# Substitutions in a nanobody against an ArsR-family regulator

The target is an ArsR-family transcriptional regulator from Pseudomonadota: MRPHDKFIDQSKALAGEPRILILQWLKHSREHFSHQITGDPALIGVCVTLITEKLGMSQPTVSRHLDLLKQAGFLRVKKIGKWAFYSRDETAIDEYKAWLIEQV

The starting binder is a nanobody (VHH) of 120 residues: QWQLVESGGGLVQAGGSLRLSCTASGFTFSVADFGWYRQTAGNEREWVALIISEGETLYADSVKGRFTISRDNAKNTVYLQMNSLKPEDTAVYYCTATKDEYPDYDINYWGQGTPVTVSS

Numbering runs sequentially along each chain and follows no antibody scheme. All structures and effects on binding described here are computed, and none is measured.

The site includes a target loop from H35 to D40, nearby helical residues such as I44 and E53, and two strands joined by a turn, spanning K78 to F85. At the start, binder Y37, T96, N108 and W110 gather around target I37, while binder W47 and L50 meet the loop around T38. CDR2 residues I52, E56 and L58 lie against target I80, and binder D33 and D100 form salt bridges with target K82.

Each step modifies the parent sequence, meaning the best design so far, and is compared with it. Substitutions carry forward only when the variant is predicted to improve on that parent.

## Step 1: E56D and N108D

Binder E56 in CDR2 rests on target I80, and N108 in CDR3 rests on target I37. Changing both to aspartate is expected to reduce affinity sharply. No reliable binding pose emerges. Short, charged side chains may suit these hydrophobic neighbours poorly, though the two effects cannot be separated.

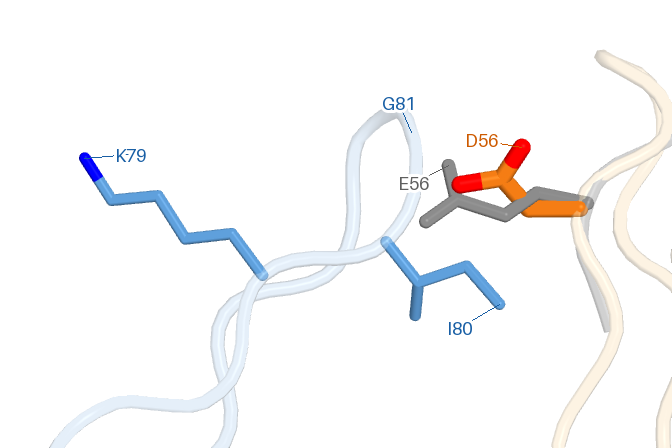
E56D is overlaid on the parent's pose near target K79, I80 and G81, with the old side chain gray, the new one orange and target residues blue. In every panel, a dashed line is a polar contact in that particular model; the text follows the consensus of the predictions, so the two can differ.

## Step 2: D104R

Binder D104, in CDR3, has no consistent contact with the target. Arginine here is expected to enhance affinity, and it joins the parent sequence. R104 only grazes target H35, L50 and E53, so the benefit may be electrostatic, with a positive charge replacing a negative one near acidic E53.

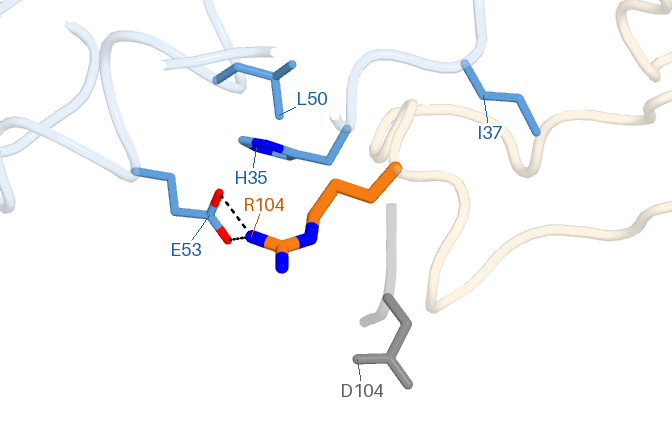
D104R is shown near target H35, I37, L50 and E53, with the old binder laid onto the new pose.

## Step 3: E56L

In this parent, binder E56 lies on target I80 and hydrogen-bonds to the G81 backbone. A large reduction in affinity is expected with leucine, and the binder cannot be placed with confidence. Leucine could in principle pack against isoleucine, which suggests that glutamate's shape or polar tip matters too.

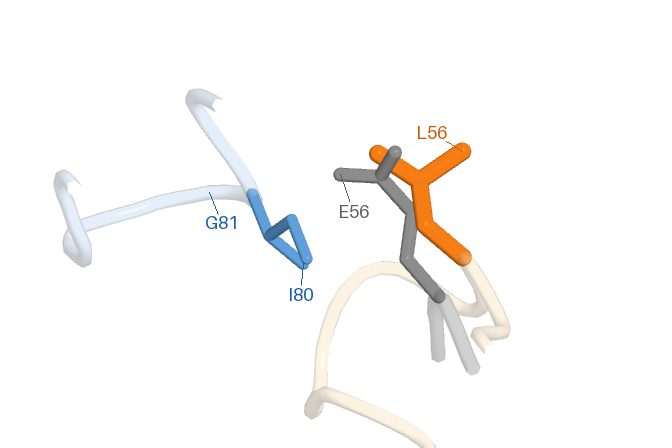
E56L appears beside target I80 and G81.

## Step 4: P103G and D106L

Within CDR3, P103 sits against target T38, C47 and W83, while D106 has no stable partner. Together the substitutions are expected to enhance affinity greatly, and both are kept.

L106 packs against target T49, L50 and W83, while G103 only brushes T49, T52 and Q59. Binder D33 gains packing with target W83, and binder T98 with target T38. Binder D100 trades its salt bridge to K82 for a hydrogen bond to T49, and binder Y105 leaves target H35. Glycine may let the loop rearrange so that leucine reaches a hydrophobic patch, but neither change is tested alone.

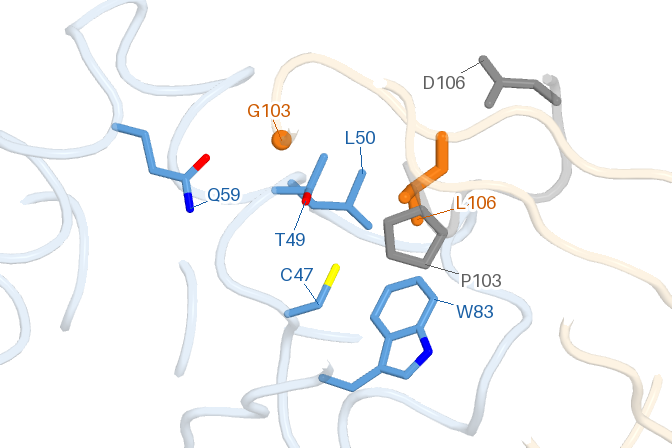
P103G and D106L are drawn with target C47, T49, L50, Q59 and W83, with the old binder laid onto the new pose.

## Step 5: I52F

CDR2 residue I52 contacts target I80. Phenylalanine is expected to reduce affinity substantially. The prediction settles on no dependable complex, perhaps because the ring fits poorly in a space suited to isoleucine.

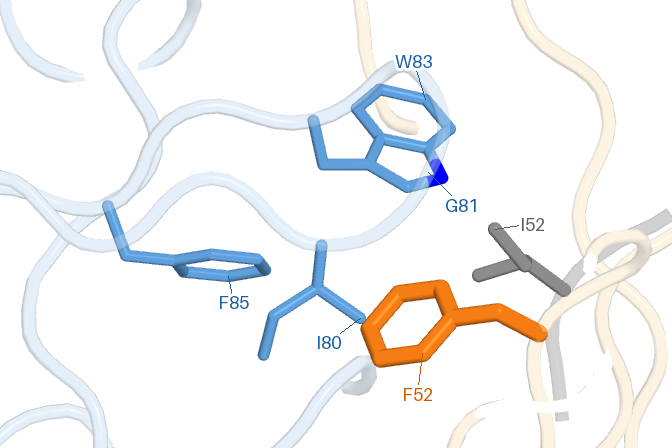
I52F is shown among target I80, G81, W83 and F85.

## Step 6: N108S

Binder N108 now hydrogen-bonds to the backbone of target H35 as well as touching I37. With serine, reduced affinity is expected. S108 keeps the I37 contact but loses the hydrogen bond, probably because it is too short. An added bond from binder Y37 to the target Q36 backbone apparently does not compensate.

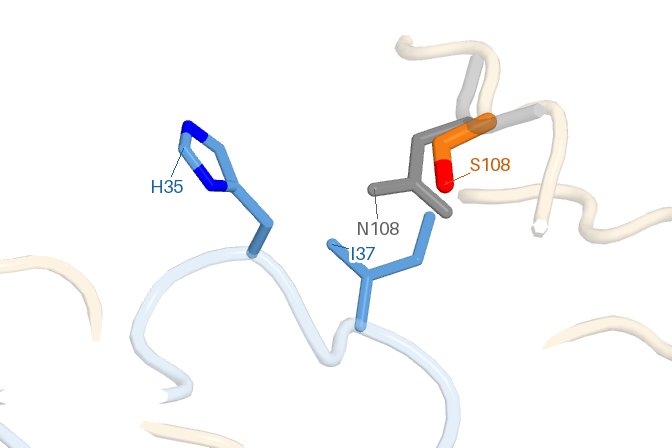
N108S appears with target H35 and I37.

## Step 7: T96M

T96, at the base of CDR3, lies against target I37. Methionine is expected to cause a steep drop in affinity, and no convincing pose is found. With other binder side chains already surrounding I37, there may be little room for a longer one.

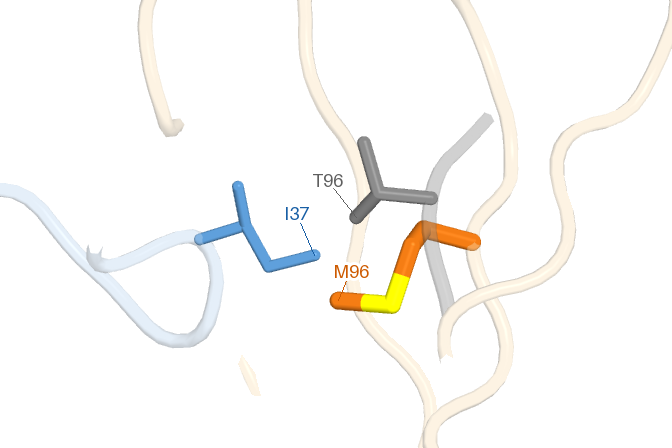
T96M is drawn next to target I37.

## Step 8: E56I and N108H

Binder E56 contacts target I80, while binder N108 touches target I37 and bonds to the H35 backbone. This pair is expected to reduce affinity markedly. Both new residues retain their packing partners, but the H35 bond disappears and binder L58 loses target K78. These losses plausibly outweigh a bond gained between binder Y37 and the target Q36 backbone, though each substitution's share is unknown.

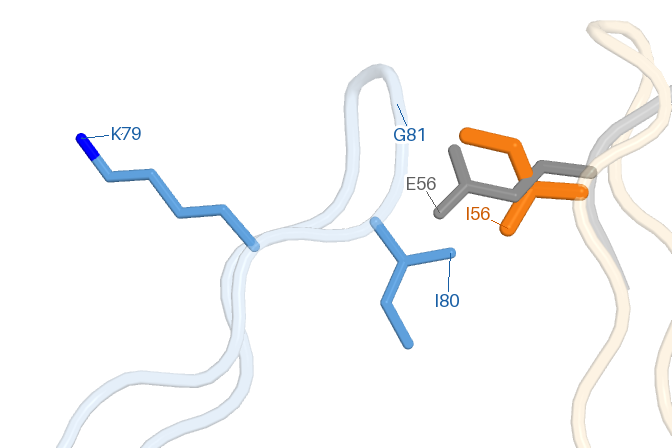
E56I is shown beside target K79, I80 and G81.

## Step 9: L50I and T98E

Binder L50 in CDR2 touches target T38, and T98 in CDR3 touches both T38 and W83. Much lower affinity is expected for the variant, which has no trustworthy pose. Burying a glutamate could be costly, as could moving the branch point at binder position 50.

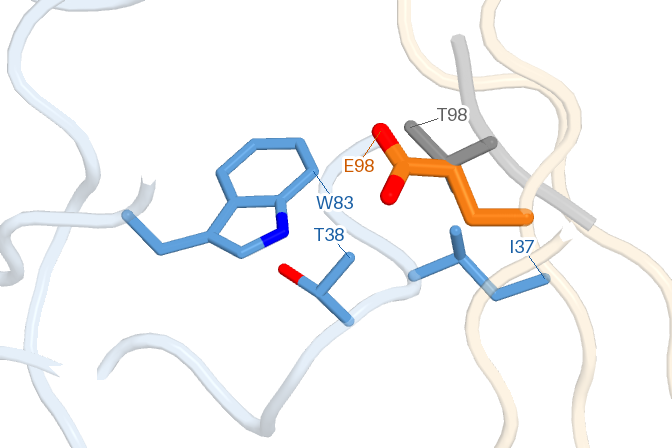
T98E appears with target I37, T38 and W83.

## Step 10: I52H

Histidine replaces binder I52, a packing partner of target I80. The substitution is expected to reduce affinity severely. The binding arrangement becomes uncertain, possibly because a flat, polar ring is a poor replacement for a branched hydrocarbon.

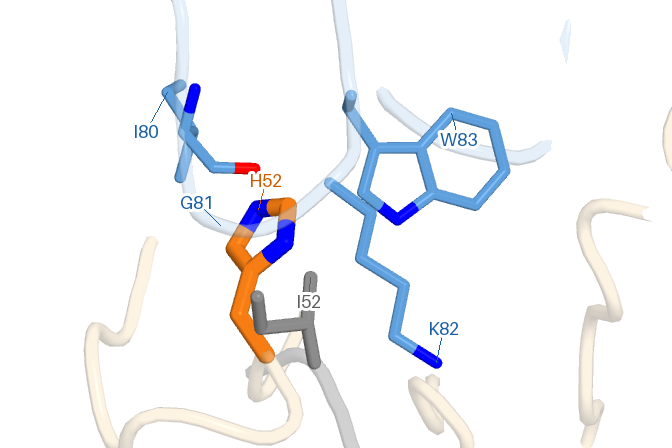
I52H is drawn among target I80, G81, K82 and W83.

## Step 11: E54W

E54 in CDR2 makes only glancing contact with target G81 and K82. Tryptophan is expected to reduce affinity greatly. W54 finds no lasting partner, and the salt bridge from binder D33 to target K82 is lost. The bulky ring may disturb the fit at this turn, while also removing a negative charge near the lysine.

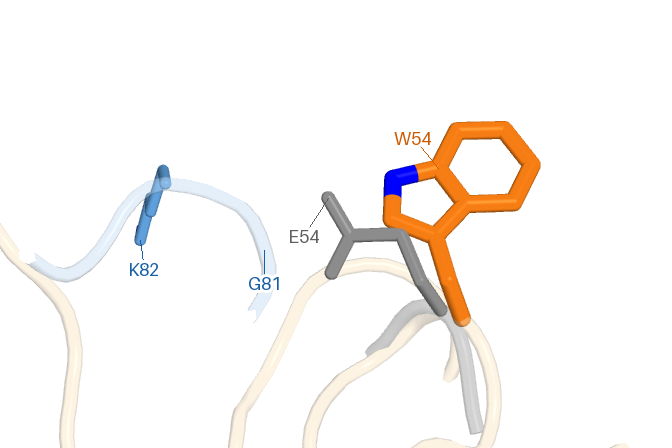
E54W is shown near target G81 and K82.

## Step 12: I52L and L58I

Binder I52 and L58 both meet target I80, and L58 also reaches K78. Swapping their identities is expected to bring a large loss of affinity, and the complex is no longer modelled reliably. Size and hydrophobicity are essentially preserved, so branching probably matters at one or both positions.

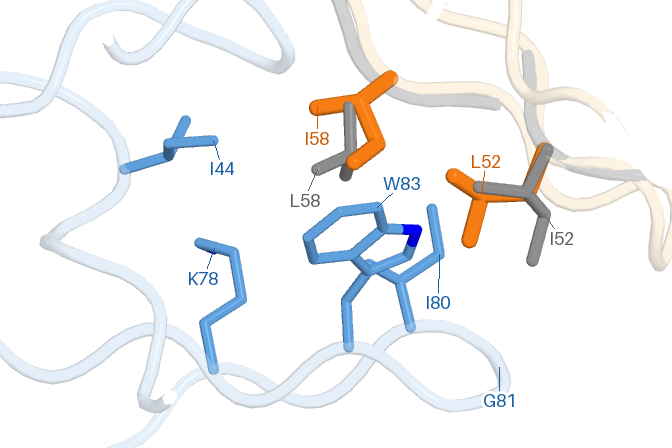
L58I and I52L are overlaid on the parent's pose with target I44, K78, I80, G81 and W83.

## Step 13: T96R and Y102W

In CDR3, T96 packs against target I37, whereas Y102 just skims target Q59. Affinity is expected to fall sharply, and no clear pose results. Crowding by arginine would agree with the T96M result, although W102 may also contribute.

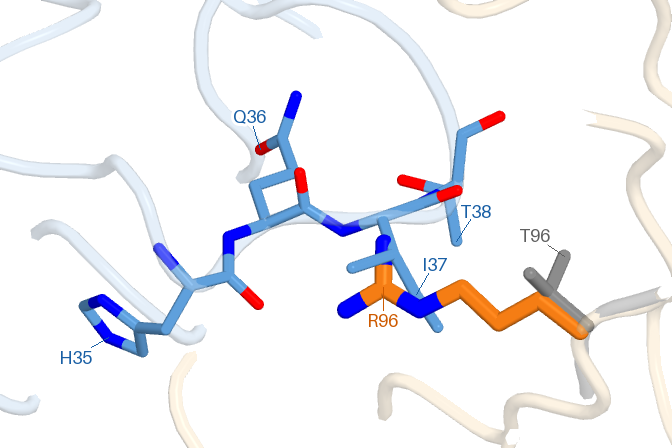
T96R is overlaid on the parent's pose beside target H35, Q36, I37 and T38.

## Step 14: E56D and L58Y

Binder E56 and L58 share target I80, with L58 also lying against K78. These substitutions are expected to reduce affinity strongly. There is no dependable complex to inspect, but shortening one side chain while enlarging the other could spoil the fit around I80.

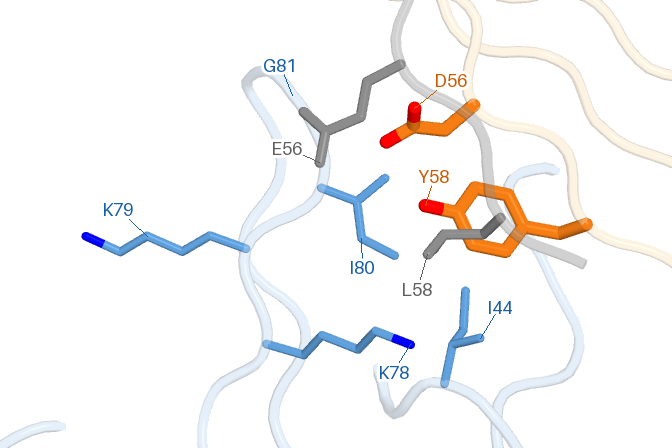
L58Y and E56D appear with target I44, K78, K79, I80 and G81.

## Step 15: T57M and L106Y

CDR2 residue T57 scarcely reaches target I80, while CDR3 residue L106 covers target T49, L50 and W83. The expected result is a major reduction in affinity.

M57 remains peripheral. Y106 contacts target Q36, C47, L50 and W83 and hydrogen-bonds to T38, but no longer packs against T49, which also loses its bond to binder D100. Tyrosine may shift CDR3 away from T49, though an effect of M57 cannot be excluded. New contacts do not guarantee a better prediction.

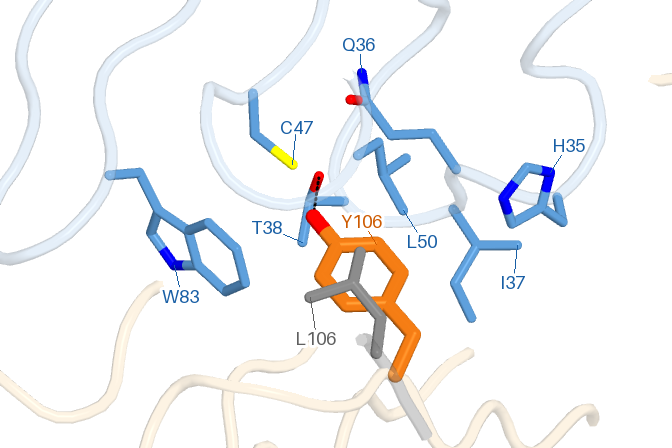
L106Y is drawn with target H35, Q36, I37, T38, C47, L50 and W83.

## Step 16: L58W and T98H

Binder L58 rests on target K78 and I80, and binder T98 on target T38 and W83. Introducing both rings is expected to reduce affinity considerably. The binder's placement becomes unreliable, perhaps because either ring is too bulky for its site.

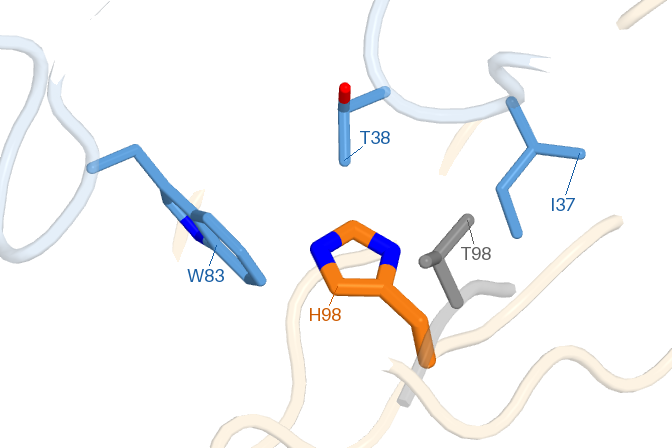
T98H is shown beside target I37, T38 and W83.

## Step 17: D33A and D100E

D33 in CDR1 forms a salt bridge with target K82, and both packs against and hydrogen-bonds to W83. D100 in CDR3 bonds to target T49. The pair is expected to enhance affinity, and both substitutions enter the parent sequence.

A33 keeps only the W83 packing, and E100 preserves the T49 bond. Binder I52 gains contact with target W83 as binder T98 loses it, and binder E54 bonds to the target K82 backbone. Alanine may let CDR2 settle closer to the turn, or glutamate may reach T49 more comfortably.

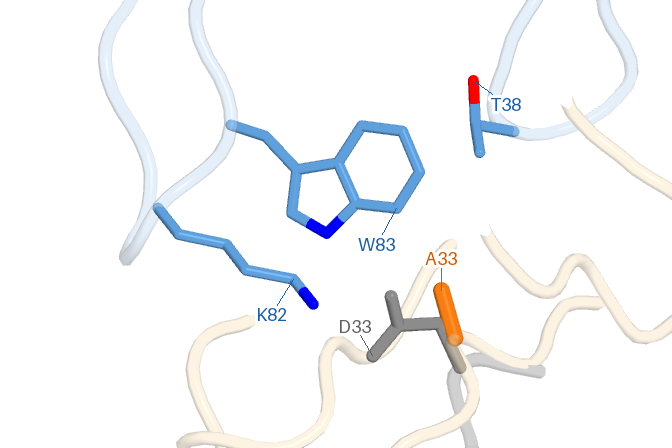
D33A appears with target T38, K82 and W83.

## Step 18: I52F and N108S

Binder I52 now touches target I80 and W83, while binder N108 meets target I37 and bonds to the H35 backbone. The combination is expected to reduce affinity by a wide margin.

F52 adds contact with target F85, but S108 loses the H35 bond. Binder A33 leaves target W83, and binder W47 and E54 lose their bonds to the target backbone. Each substitution is also unfavourable alone in an earlier parent, and here the ring may push neighbouring contacts apart.

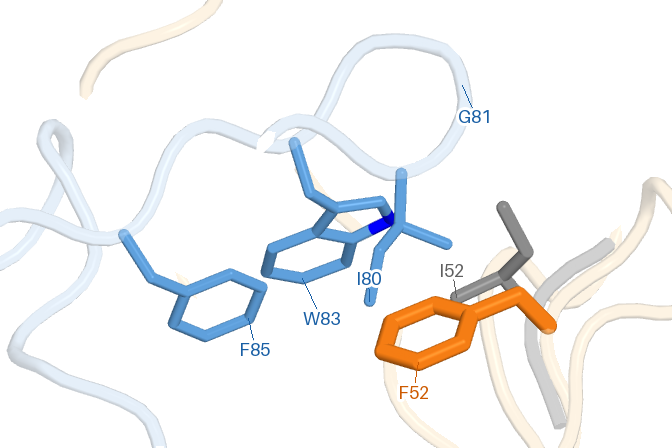
I52F is drawn with target I80, G81, W83 and F85.

## The resulting design and what the target wants

The best design overall comes from step 17. It carries D33A, D100E, P103G, D104R and D106L, which together are expected to enhance affinity greatly over the start, and its interface is predicted with confidence.

Its sequence is: QWQLVESGGGLVQAGGSLRLSCTASGFTFSVAAFGWYRQTAGNEREWVALIISEGETLYADSVKGRFTISRDNAKNTVYLQMNSLKPEDTAVYYCTATKEEYGRYLINYWGQGTPVTVSS

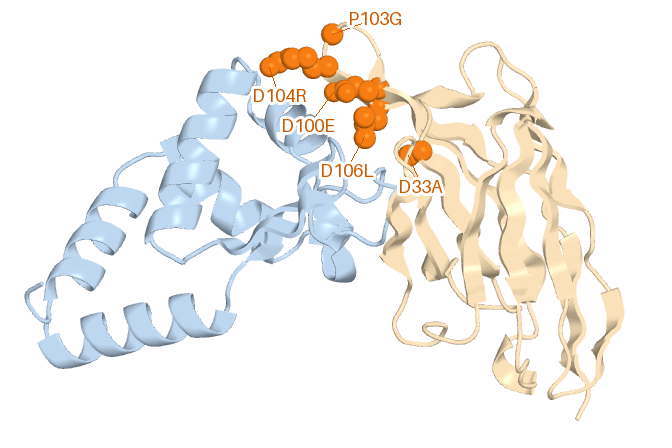
The whole final complex shows the target in pale blue and the binder in pale orange, with side chains that differ from the start as orange spheres.

The predictions favor a close fit around target I37 and T38, supplied by binder Y37, W47, L50, T96, T98, N108 and W110. Compact threonine suits position 96, and asparagine at 108 reaches the target backbone. The framework aromatics contribute contacts, but no alternatives to them are tested.

Around target I80, the favored binder residues are aliphatic I52 and L58, with glutamates at 54 and 56 bonding to the backbone of the adjacent turn. Against target T49, L50 and W83, the predictions prefer leucine at 106, introduced along with glycine at 103. They also favor arginine over aspartate at 104, near target E53, and a small alanine at 33 paired with glutamate at 100.

The changes to avoid, according to these predictions, are rings at binder position 52, long side chains at 96, tryptophan at 54 and hydrophobic replacements at 56. Larger residues at 58, 98 and 106 also look risky, although that evidence comes only from paired substitutions.